Client: The site on the bacterial regulatory protein AsnC sets a helix, with both greasy and charged side chains, beside a strand whose backbone offers hydrogen bonds. How does a 64-residue minibinder satisfy both kinds of surface?

The target sequence is: MKNALDSQDKRLVAELTRDGQLSPGKVGEATGVTAPTVRSRLKNLMQAGALKVAGLVNPTRVKGLTVALVGISLMSHEQLGEKLDQIGALPRVNWAAAVTGRYDIIVEIVCQEGMDDLYRFLDRDLSQVGGINASESFVVMKSRRKWLLLPDAVIETFTK

The starting binder is: SPNLKIITLYEAFKKFFDLVKQGFLVSFSFDYDEDGNEIATIRYRNPKTNEPEIAISYKLKPRQ

In silico complex, binder last:
């Protein structure tokens, strides 16, 4: 369900999407509210799942990261919600979305070992999910303004 | 089609990845034929020419 943001929440979001390192005091100066109010509003937005403040990685600037997109059609649309949850929970999936069009689900996968991670996703992970009618995979060769929030499985191997 | 070359998924994926490395615009598709066989299709086009996209399909060996 979508959260209704009032004008003050929208201003806070705008400041933080520009620079997530701003202190509550700096955000307050820019938005005309006190630092305690900024902290309270941010806490509520994050608890509601409407805002996340995190460092993002540009995969085109980090050696060893590759992004693939996979379109997936399901054998049965009755299982869309279940399959979306299952696919979205897979270790290297950055996000999964139910979509309109030729495919039922689009997935972004972060790969670290050349294309071995995409191969294992197609061979092992989708087979274990089951109910997959078809898929089509695309390797991102160039991008503009592509920022990643790294999946936990990627972080675990990224720091070794 | 009934006369598709039979290879492993890994072999099909390597062919796909080799084309990506060569700079083709490439996609890798997986689906089933009417008999329930797993089919991999590689679609690729040279971005430096106006030639149409080429599609090559393989029947995949059953997995153990």

Consultant: Every structure and binding outcome here comes from computation, not measurement. In the starting model, the binder's first strand pairs with target S135 and S137 through the backbones of F30 and F28. Its first helix lays L9, Y10, F13, F16 and F17 over a patch that includes target M115, Y119, L122 and V139.

Client: What does R63Y, in the binder's tail, do?

Consultant: It is predicted to diminish binding, so the start remains the current lead. Arginine forms a salt bridge with target D123 and hydrogen bonds to that residue's backbone and to S127. Tyrosine keeps only a hydrogen bond to D123, which suggests that the positive charge matters.

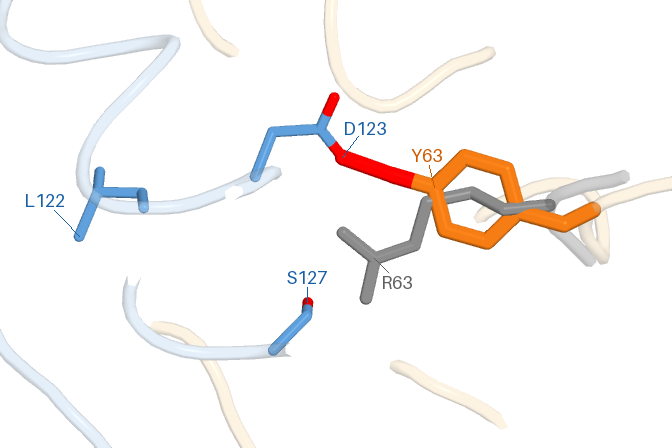
R63Y is shown near target L122, D123 and S127, with the old side chain gray, the new one orange and target residues blue. Each close-up shows one of several predicted models, with close polar atoms joined by dashes; the text goes by what most predictions agree on, which may be fewer bonds.

Client: And F30I, on the first strand?

Consultant: A large boost in binding is predicted, and this mutant becomes the current lead. The backbone hydrogen bond to target S135 persists, and isoleucine adds a contact with target L122 that phenylalanine lacks. The compact, branched side chain probably fits against that leucine better than a ring does.

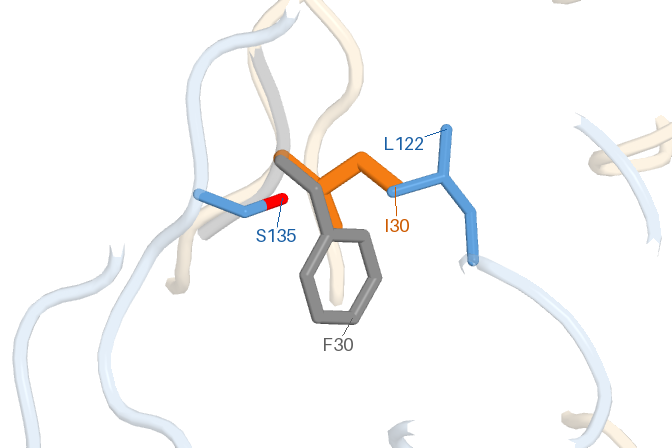
F30I is shown with target L122 and S135.

Client: What about F13V, in the first helix?

Consultant: Predicted binding hardly moves, and F13 stays. The ring touches target M115, L118, Y119 and L122, while valine reaches only M115 and Y119. Other binder residues may compensate: L9 now meets target L122, Y10 hydrogen bonds to D116, and K14 rests against M115.

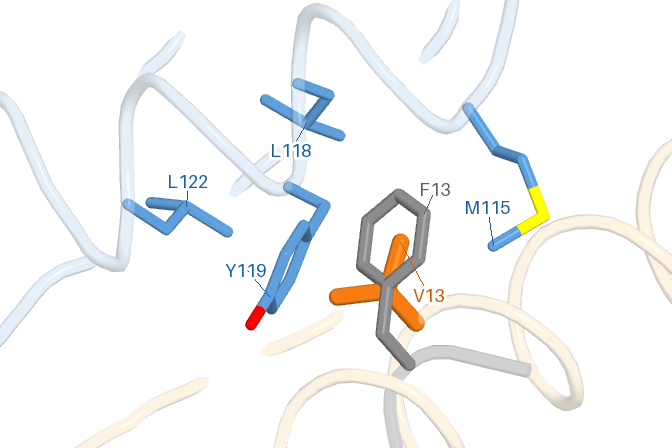
F13V is shown with target M115, L118, Y119 and L122.

Client: How does Y10W/F28Y, spanning helix and strand, fare?

Consultant: The pair is computed to be strongly unfavorable and is dropped. W10 still lies against target Y119, and Y28 retains both the L122 contact and the backbone bond to S137, but binder I30 loses touch with L122. A bulkier ring or a hydroxyl near that leucine might disturb the fit, though neither mutation can be blamed individually.

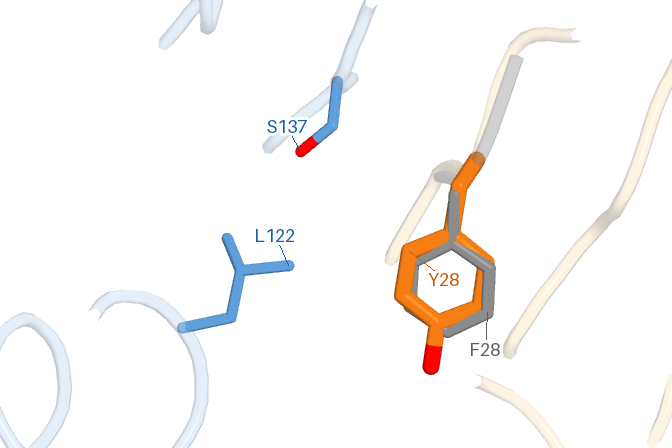
F28Y is shown with target L122 and S137.

Client: What happens with D31Y, further along the strand?

Consultant: This mutation is predicted to boost binding, and it joins F30I in the current lead. Both side chains sit against target A134, whose methyl group plausibly suits an aromatic ring better than a carboxylate. The gain comes even though binder Y32 loses a contact with target N133.

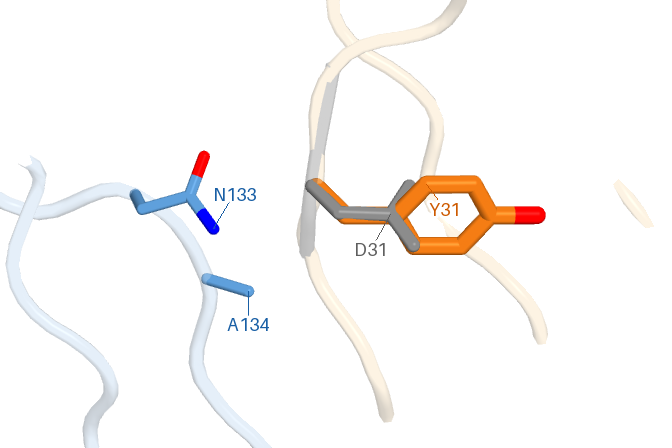
D31Y is shown with target N133 and A134.

Client: And I6L/F17Y?

Consultant: The computed effect is neutral, so neither is kept. Binder position 6, in a loop, has no lasting contact with the target as either residue. In the helix, Y17 keeps phenylalanine's contact with target M115 and adds G114, without evident benefit.

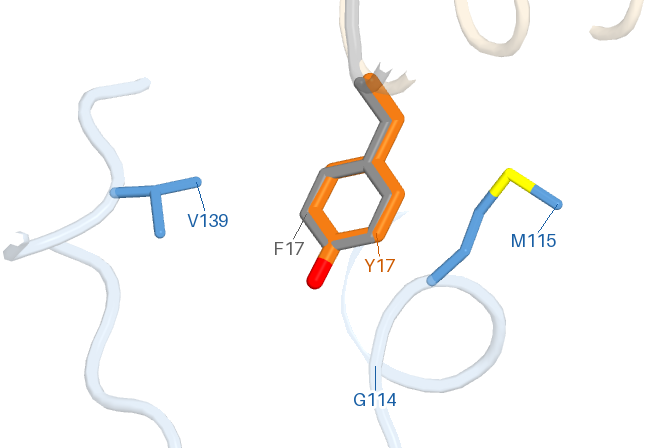
F17Y is shown with target G114, M115 and V139.

Client: What does S29Q do on the strand?

Consultant: It leaves predicted binding about the same, and serine stays. Serine only grazes target S135 and E136, whereas the longer glutamine settles against E136. An added contact need not be a useful one.

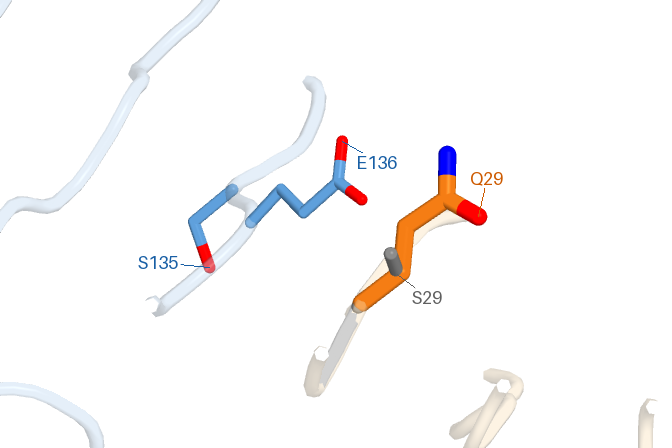
S29Q is shown with target S135 and E136.

Client: Suppose two tyrosines become glutamine, in Y10Q/Y32Q.

Consultant: That is computed to be unfavorable, and both tyrosines remain. Q10 still meets target Y119, but on the strand, Y32's packing against target M75 gives way to a faint brush with M75 and N133. Losing aromatic surface is a plausible cost at either position.

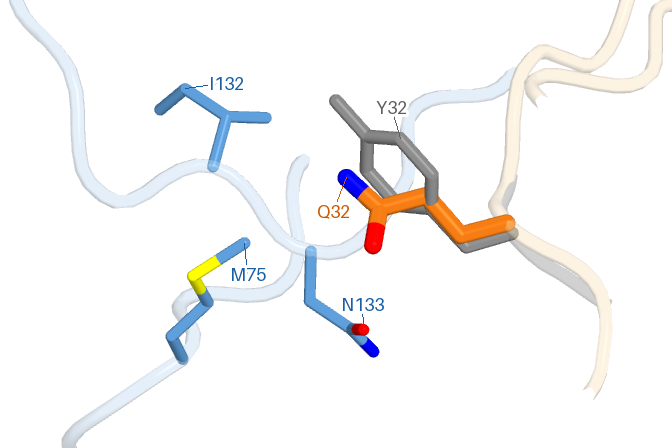
Y32Q is shown with target M75, I132 and N133.

Client: How about Y10R/S27E?

Consultant: Binding is predicted to diminish, so the current lead stands. R10 preserves the contact with target Y119. On the strand, S27 hydrogen bonds to target E136 and touches F138; glutamate keeps F138 but trades the bond for a negative charge beside E136. Repulsion is a likely contributor, although the arginine may also cost something.

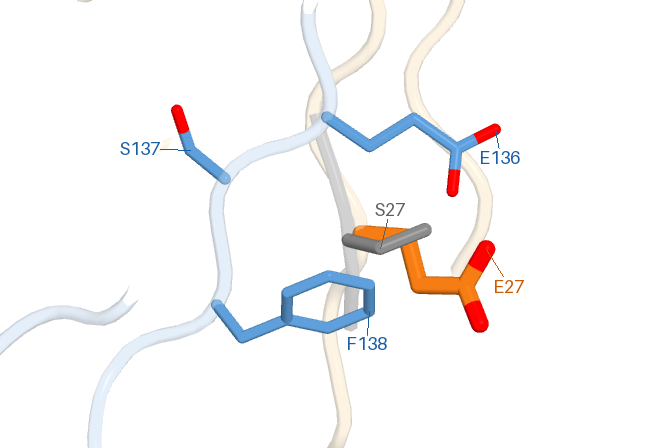
S27E is shown with target E136, S137 and F138.

Client: And F17S, in the helix?

Consultant: No real change is predicted, and F17 is retained. Serine still touches target M115, and binder F16 and V20 now reach that methionine too. These neighbors may cover for the missing ring.

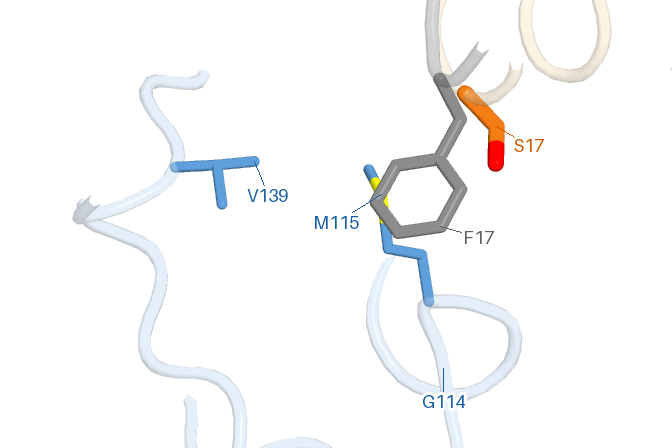
F17S is shown with target G114, M115 and V139.

Client: What comes of I30T?

Consultant: It is computed to be unfavorable, so isoleucine stays. Threonine keeps the backbone bond to target S135 and adds another hydrogen bond to it, while binder S29 gains contact with target E136. However, the packing against target L122 disappears. Both phenylalanine and threonine miss that leucine and fall behind isoleucine, which points to the nonpolar contact as the valuable one.

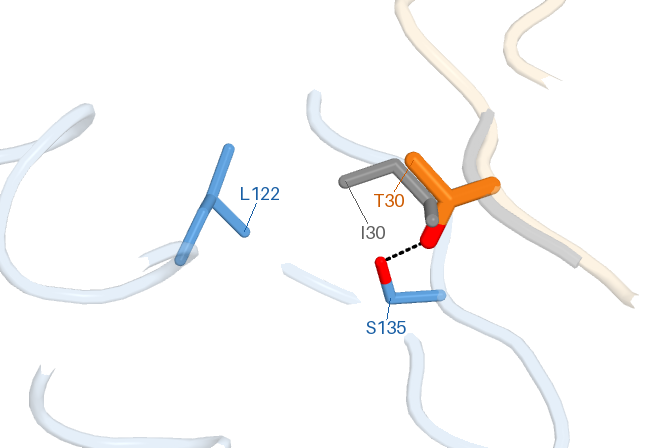
I30T is shown with target L122 and S135.

Client: What about the strand neighbors S27N/F28K?

Consultant: This mutant is predicted to diminish binding sharply and is set aside. In the current lead, S27 bonds to target E136 and F28 lies against L122. The mutant cannot be placed reliably on the target, so its contacts are unknown. Burying a lysine near L122 could be costly, but that is conjecture, and asparagine's share is unclear.

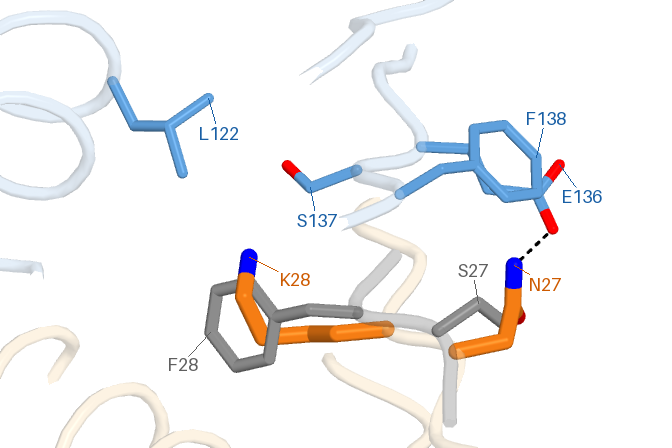
S27N/F28K is shown with target L122, E136, S137 and F138.

Client: And G23M/S27V?

Consultant: The prediction is unfavorable, and neither carries forward. In a binder loop, methionine rests on target M141, which glycine scarcely reaches. V27 still touches target E136 and F138 but cannot make serine's hydrogen bond. That loss may outweigh both the methionine contact and a new bond from binder S29 to E136, though the two mutations are not separated.

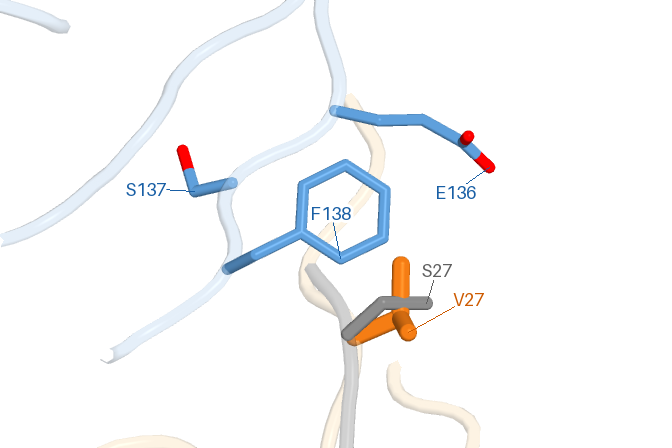
S27V is shown with target E136, S137 and F138.

Client: How does R63K compare?

Consultant: It is computed to be about even, and arginine stays. In this lead, R63 makes a salt bridge to target D123 and a hydrogen bond to the L122 backbone. Lysine keeps the bridge and bonds to the D123 backbone and S127. Set beside the tyrosine result, this suggests that either positive side chain serves.

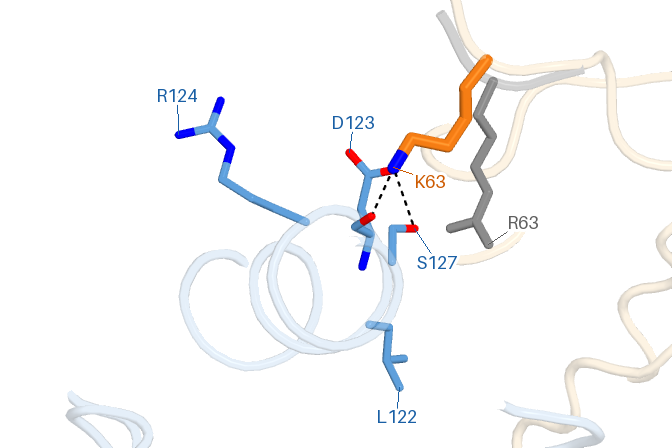
R63K is shown with target L122, D123, R124 and S127.

Client: What does V26A/F28L do on the strand?

Consultant: Together they are predicted to boost binding, and both enter the current lead. Position 26 only skims target S137 before and after. L28 holds the backbone bond to S137 but gives up the ring's contact with target L122, while binder L25 gains one with target M141. Smaller side chains may let the strand settle differently, but the contacts do not show which mutation helps.

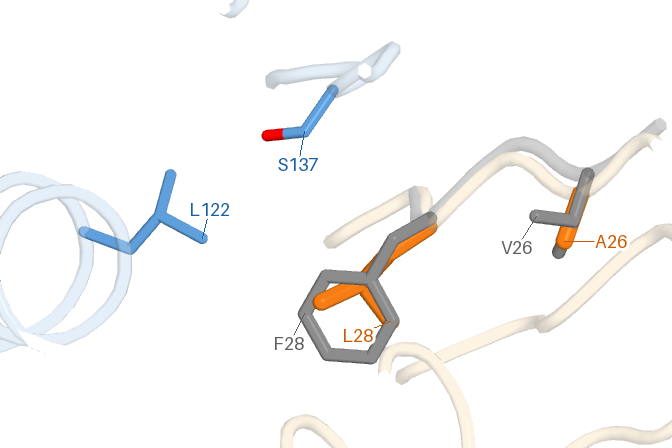
V26A/F28L is shown with target L122 and S137.

Client: And the neighboring L25F?

Consultant: Predicted binding holds steady, so leucine stays. Either side chain lies against target M141, and the larger ring finds no additional partner.

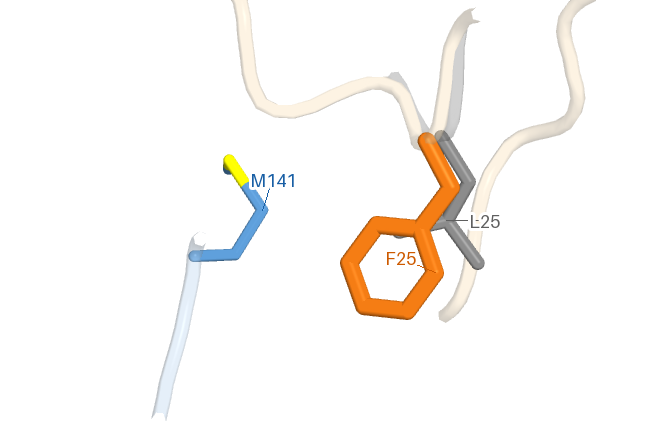
L25F is shown with target M141.

Client: What happens with L9W/Y10V, in the helix?

Consultant: A large drop in binding is predicted, and the pair is rejected. W9 keeps leucine's contacts with target Y119 and D123, adding L122 and a hydrogen bond to D123, while V10 still touches Y119. Yet binder L25 loses target M141, and binder I30 loses L122. The altered helix may push the strand out of position, through either mutation or both.

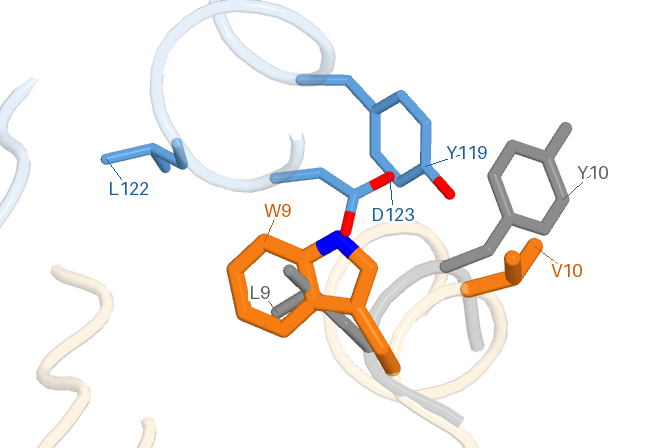
L9W/Y10V is shown with target Y119, L122 and D123.

Client: How about S29R?

Consultant: The computed result is essentially unchanged, and S29 remains. Arginine reaches target E136, which serine only grazes, but also comes close to the positive target R102. Any gain may be offset by that repulsion.

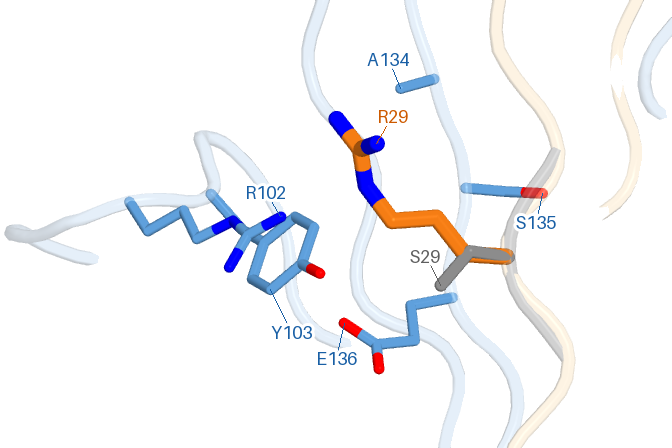
S29R is shown with target R102, Y103, A134, S135 and E136.

Client: And R63K on the current lead?

Consultant: Again it is predicted to make little difference, and arginine is kept. Both residues form the salt bridge with target D123 and hydrogen bond to its backbone and to S127, consistent with charge mattering more than shape.

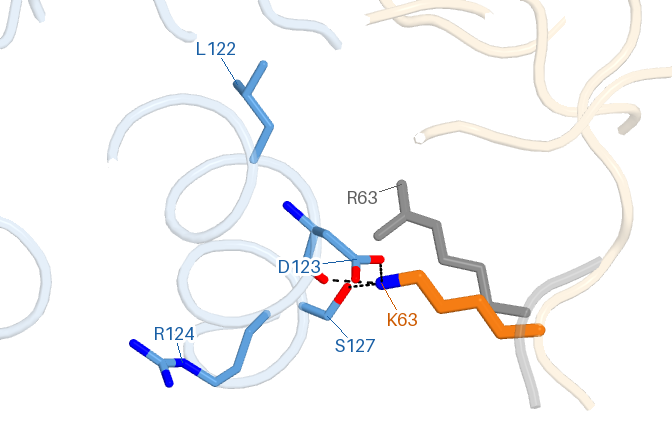
R63K is shown beside target L122, D123, R124 and S127.

Client: Which design comes out best overall?

Consultant: The one carrying V26A/F28L/F30I/D31Y. It is predicted to bind far better than the start, and its interface is modelled with confidence.

Its sequence is: SPNLKIITLYEAFKKFFDLVKQGFLASLSIYYDEDGNEIATIRYRNPKTNEPEIAISYKLKPRQ

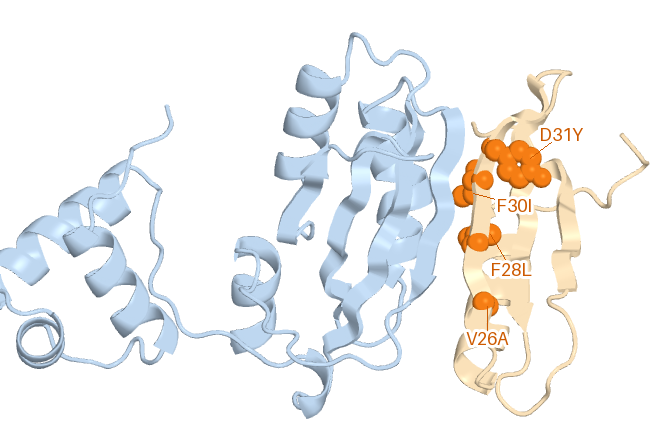
The whole final complex is shown with the target pale blue, the binder pale orange and the side chains of V26A/F28L/F30I/D31Y as orange spheres.

Client: So what does this target want from a binder?

Consultant: The predictions favor a strand that pairs with target S137 and S135 through binder positions 28 and 30. Along it, they favor a branched nonpolar residue at 30 against target L122, tyrosine over aspartate at 31 against A134, and leucine at 28 together with alanine at 26. In the tail, they favor arginine or lysine at 63 beside target D123. Serine at 27, bonding to target E136, and tyrosine at 32, against M75, also look worth keeping, though that evidence comes from paired mutations.

The binder's helix covers target M115, Y119 and V139 with largely nonpolar side chains, and it tolerates a smaller residue at 13 or at 17. Strand positions 25 and 29 also have some latitude. The predictions argue against threonine or phenylalanine at 30 and against losing the charge at 63. With less certainty about the individual cause, they also warn against an acid at 27, lysine or tyrosine at 28, and changes at 9 and 10 that come with the loss of I30's contact with target L122.